The site on the pathogenicity locus protein of Methanoplanus sp. FWC-SCC4 posed a mixed chemical problem: a binder had to accommodate aromatic, aliphatic, polar and charged groups spread over helices and loops. All structures and binding outcomes described here were computed, and none was measured.

Target sequence: MELTDIPGVGRTIAADLREAGYSSVSDLKGEVPEDIFFKINYLHRGNVHRSFLYVLRSAVYYADNIESRCLDPELLQWWKWMDG

Starting nanobody: QVQLQESGGGLVQAGGSLTLSCAVSGLTFSDASMGWFRQAPGKEREFVAAINWSGGSTYYTDSVKGRFTISRDNAKNTVFLQMNSLKPEDTAVYYCAATDIDVEGGAELELAYSYWGQGTQVTVSS

Numbering runs sequentially along each chain, not by an antibody scheme. Initially, binder D31 in CDR1 and W53 in CDR2 met target R11. CDR3 supplied the rest of the interface, with its I101 lying against target I13, S51, V55 and W78. Each design was compared with the baseline, the best sequence up to that point.

## Design 1: position 113

Predicted affinity following the swap of Y to Q at position 113 turned out far lower. This CDR3 tyrosine had only grazed target H49, yet the variant could not be placed reliably. So marginal a contact did not explain the loss.

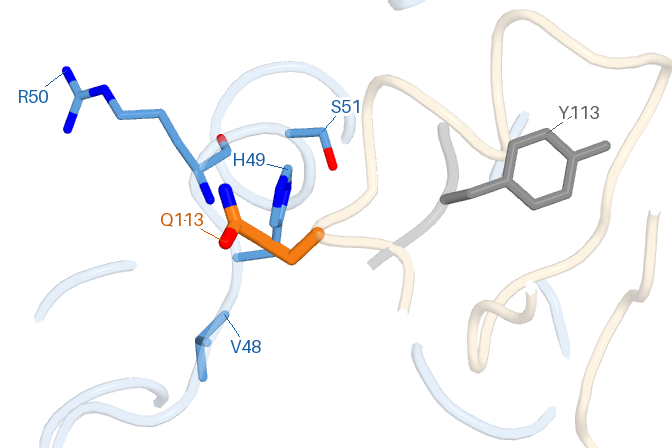
Y to Q at position 113, with the variant laid onto the earlier pose, showing the old side chain in gray, the new in orange and target V48, H49, R50 and S51 in blue. Each close-up shows one of several predicted models, with close polar atoms joined by dashes; the text follows the consensus of the predictions, so the two can differ.

## Design 2: position 112

With A to Y at position 112, affinity was estimated to be far below the baseline's. The CDR3 alanine had rested against target W78, and the variant had no dependable pose, suggesting too little room for a ring.

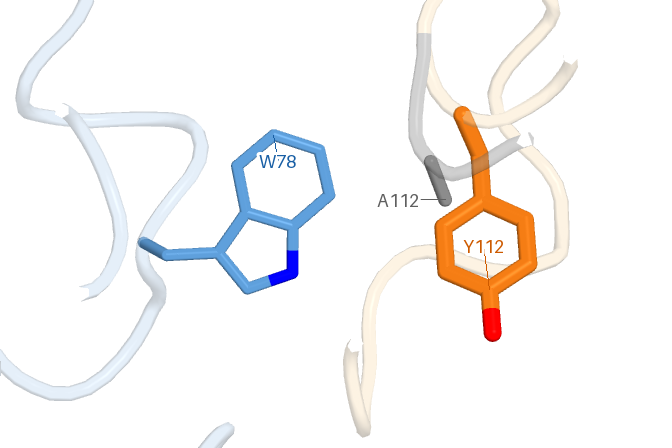
A to Y at position 112, beside target W78.

## Design 3: position 105

What G to L at position 105 produced was essentially unaltered predicted binding. The CDR3 glycine had skimmed target W79, whereas leucine packed against it and made a backbone hydrogen bond to target W78. Losses elsewhere may have offset this: binder D31 stopped packing against target R11, and binder D102 lost its hydrogen bond with target G8. The swap was not kept.

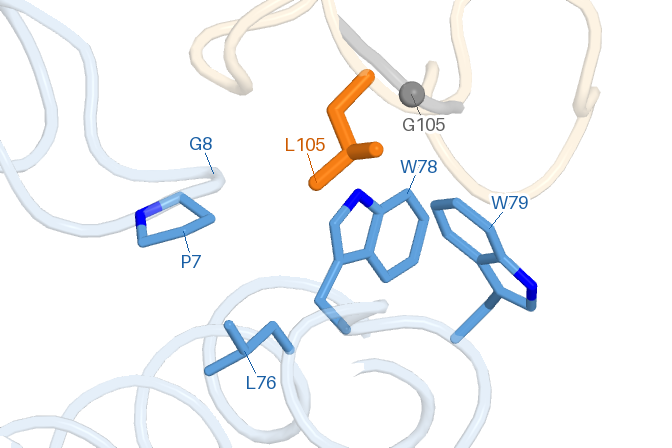
G to L at position 105, near target G8, W78 and W79.

## Design 4: position 106

Modelled affinity after G to W at position 106 came out much lower. Glycine had lightly touched target W79, and no convincing complex emerged with tryptophan. CDR3 may have needed glycine's small size or backbone freedom here.

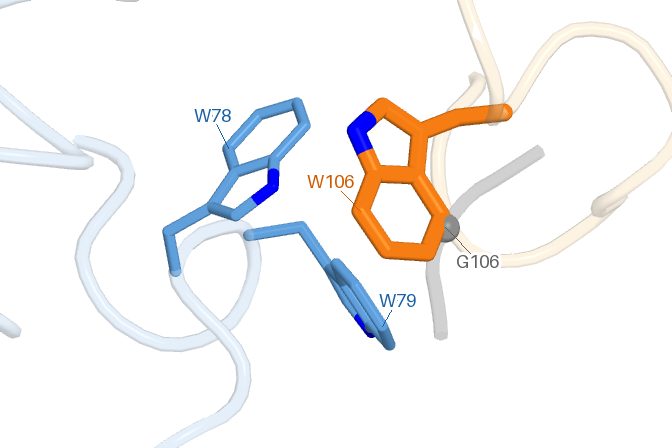
G to W at position 106, with target W78 and W79.

## Design 5: position 31

The variant with D to W at position 31 had an estimated affinity far above the baseline's. Aspartate had packed against target R11 and formed a salt bridge with it. Tryptophan contacted both R11 and neighbouring T12, while binder W53 lost its packing against R11. An indole can lie along an arginine side chain, and that broader surface plausibly outweighed the ion pair. This design became the baseline.

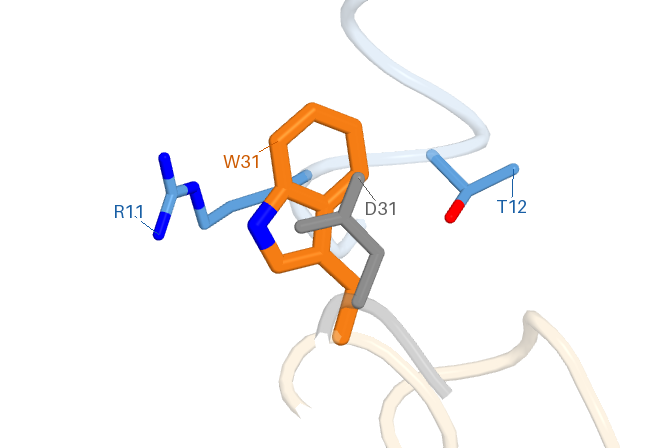
D to W at position 31, beside target R11 and T12.

## Design 6: position 112

Swapping A to I at position 112 produced much weaker computed binding. Alanine had fitted against target W78, but isoleucine, like tyrosine, left no reliable pose, pointing to a limit on size.

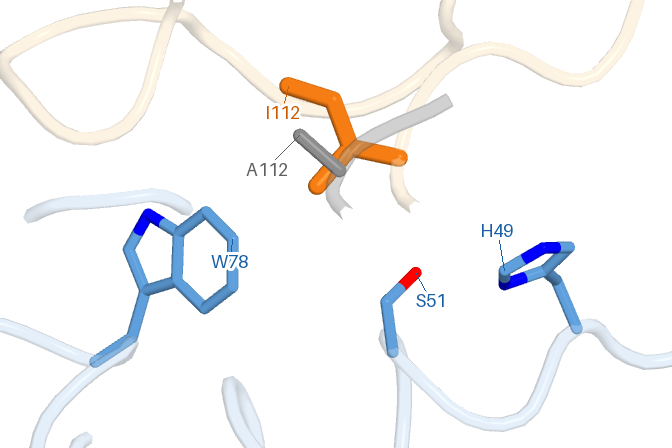
A to I at position 112, near target H49, S51 and W78.

## Design 7: position 102

Predicted affinity following D to E at position 102 turned out lower. Both CDR3 residues packed against target G8 and shared a backbone-to-backbone hydrogen bond with it, so the contacts left the cost of the longer side chain unexplained.

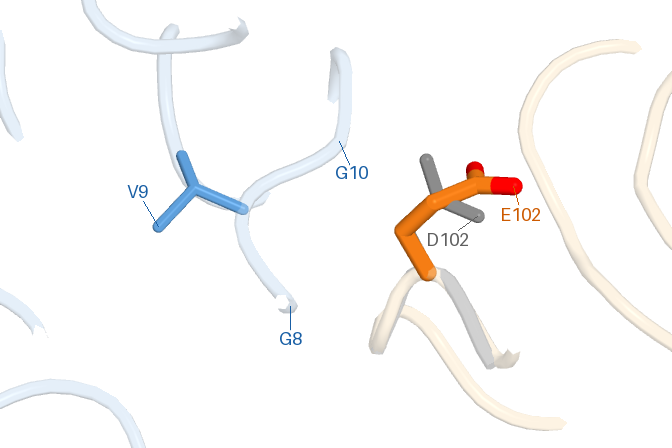
D to E at position 102, alongside target G8, V9 and G10.

## Design 8: position 111

For L to E at position 111, affinity was estimated to exceed the baseline's. The CDR3 leucine had contacted target Y54, W78 and M82, with a backbone hydrogen bond to target S51. Glutamate retained only the M82 contact. Fewer contacts did not account for a gain, although a carboxylate might suit a partly solvated position. The swap was carried forward alongside W31.

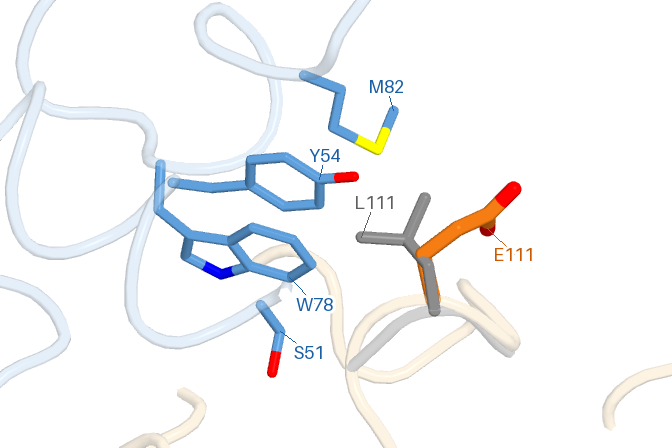
L to E at position 111, with target S51, Y54, W78 and M82.

## Design 9: position 105

On this baseline, G to L at position 105 produced far weaker predicted binding. Glycine by now made the backbone hydrogen bond to target W78 itself. Leucine kept it and added packing against target W79, while binder W53 and I101 gained contacts with target R11 and S51, respectively. These additions did not explain the decline, but the swap's effect evidently depended on the surrounding sequence.

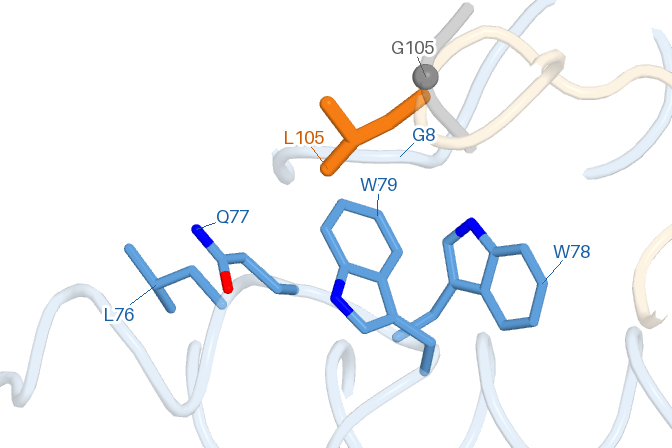
G to L at position 105, with the old binder laid onto the new pose, near target Q77, W78 and W79.

## Design 10: position 31

Computed affinity after W to D at position 31 came out far lower. The reversal restored the salt bridge to target R11 and binder W53's packing there, but gave up target T12. This supported the inference that broad aromatic contact mattered more than charge pairing.

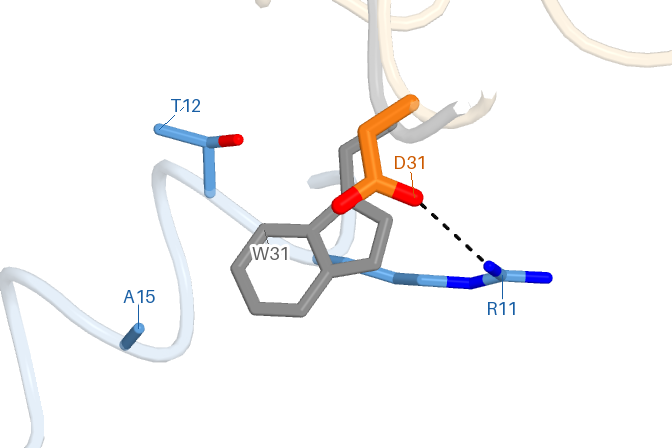
W to D at position 31, beside target R11, T12 and A15.

## Design 11: position 111

With E to Y at position 111, estimated affinity fell far short of the baseline's. Tyrosine kept the contact with target M82 and regained the backbone hydrogen bond to target S51. Binder I101 gained packing against S51, while binder G105 lost its bond to target W78. The ring may have shifted CDR3 unfavorably.

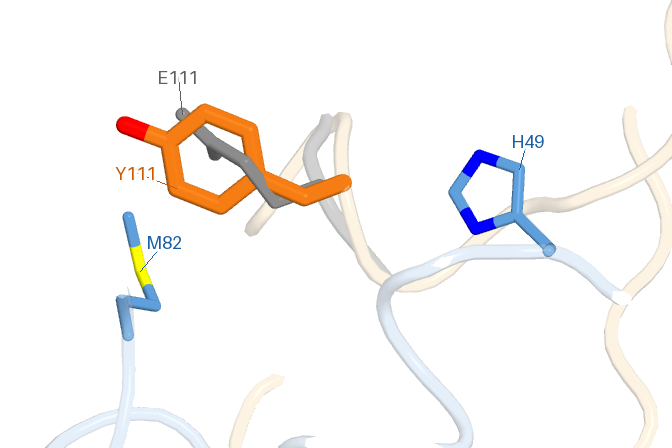
E to Y at position 111, near target H49 and M82.

## Design 12: position 114

What S to A at position 114 produced was tighter predicted binding. Both CDR3 residues lay against target H49, so the contacts offered no distinction. Removing the hydroxyl may have spared the cost of desolvating it. Alanine joined W31 and E111 in the baseline.

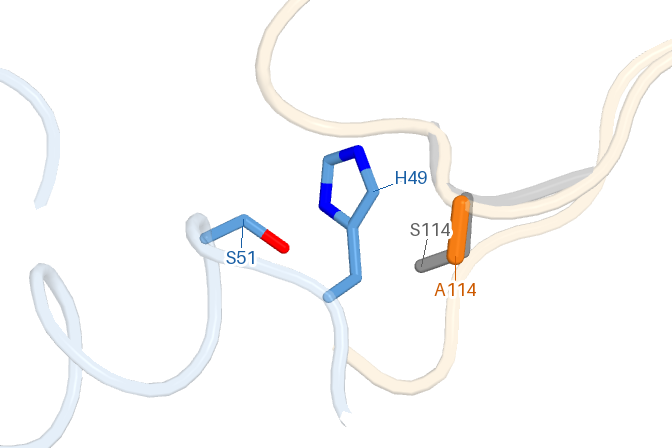
S to A at position 114, with target H49 and S51.

## Design 13: position 114

Modelled affinity following A to L at position 114 turned out much lower. Leucine still met target H49, and binder E111 gained a backbone hydrogen bond to target S51. Taken with serine, this suggested that the position favored a side chain both small and nonpolar.

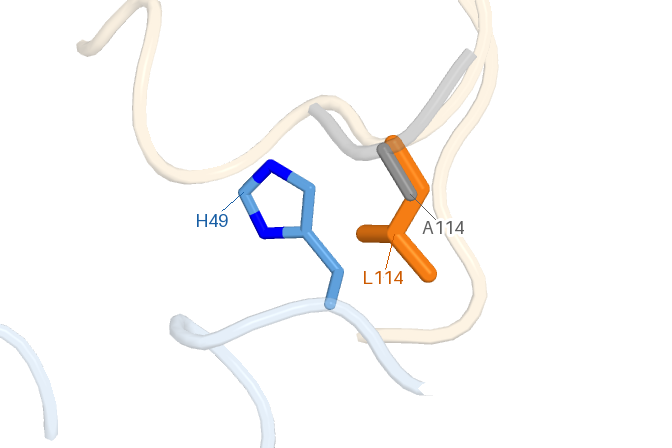
A to L at position 114, beside target H49.

## Design 14: position 113

The variant with Y to S at position 113 had an estimated affinity far below the baseline's. Tyrosine now made a backbone hydrogen bond to target H49, whereas serine gave no trustworthy pose. Since glutamine had fared similarly, the ring perhaps supported the loop's shape.

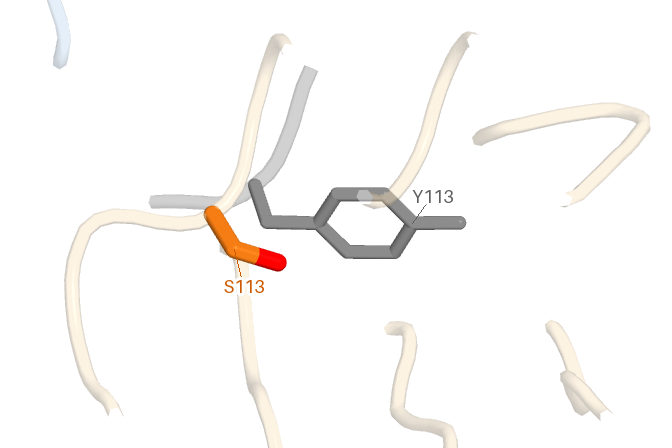
Y to S at position 113, with no target residue near enough to be drawn.

## Design 15: position 102

Swapping D to Y at position 102 produced much weaker computed binding. Aspartate had packed and hydrogen-bonded against target G8, but the variant could not be positioned with confidence. As with glutamate, a larger side chain may have fitted this target loop poorly.

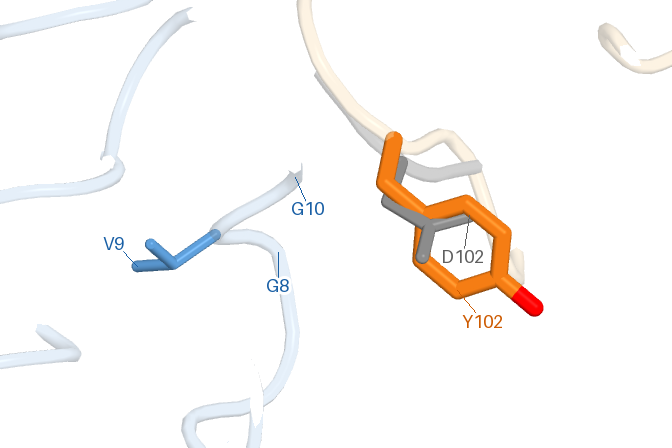
D to Y at position 102, alongside target G8, V9 and G10.

## Design 16: position 106

Predicted affinity after G to L at position 106 came out far lower. Glycine had only brushed target W78 and W79, and leucine, like tryptophan, yielded no reliable complex. This again implied a constraint of space or backbone geometry.

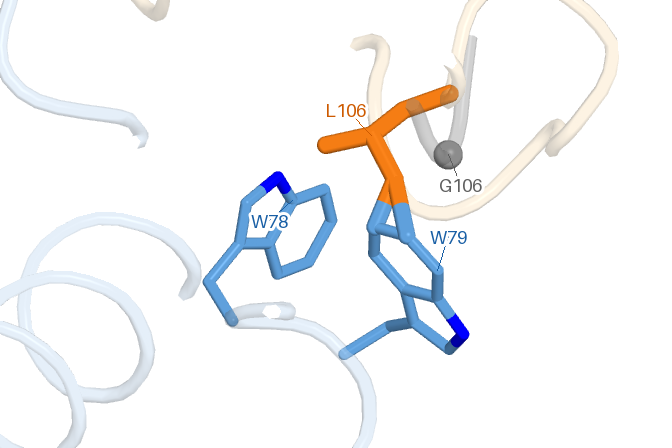
G to L at position 106, near target W78 and W79.

## The resulting interface

The best design combined D to W at position 31, L to E at position 111 and S to A at position 114. Its interface was modelled with confidence, and its predicted binding was far stronger than the starting nanobody's.

Final sequence: QVQLQESGGGLVQAGGSLTLSCAVSGLTFSWASMGWFRQAPGKEREFVAAINWSGGSTYYTDSVKGRFTISRDNAKNTVFLQMNSLKPEDTAVYYCAATDIDVEGGAELEEAYAYWGQGTQVTVSS

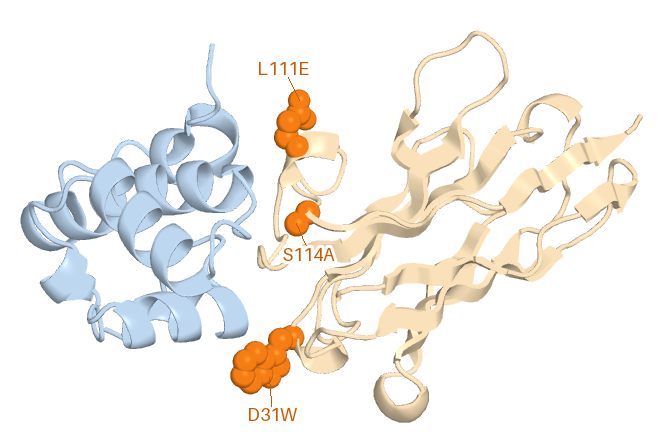
The whole final complex, with the target in pale blue, the binder in pale orange and the side chains that differ from the start as orange spheres.

The predictions favored tryptophan at binder position 31, spanning target R11 and T12, with CDR3 carrying the remaining interface. There, D100 met target T12, I101 lay against target G8, S51, V55 and W78, and L109 covered target W78 and W79, though none of these three binder positions was varied. Among the residues tried, the models preferred a short aspartate at 102 beside target G8, glutamate at 111 beside target M82, and alanines at 112 and 114 against target W78 and H49, respectively. They disfavored enlarging either alanine, placing leucine or tyrosine at 111, exchanging binder Y113 for a smaller polar residue, and putting bulky side chains in place of binder G106 or, once W31 and E111 were present, G105.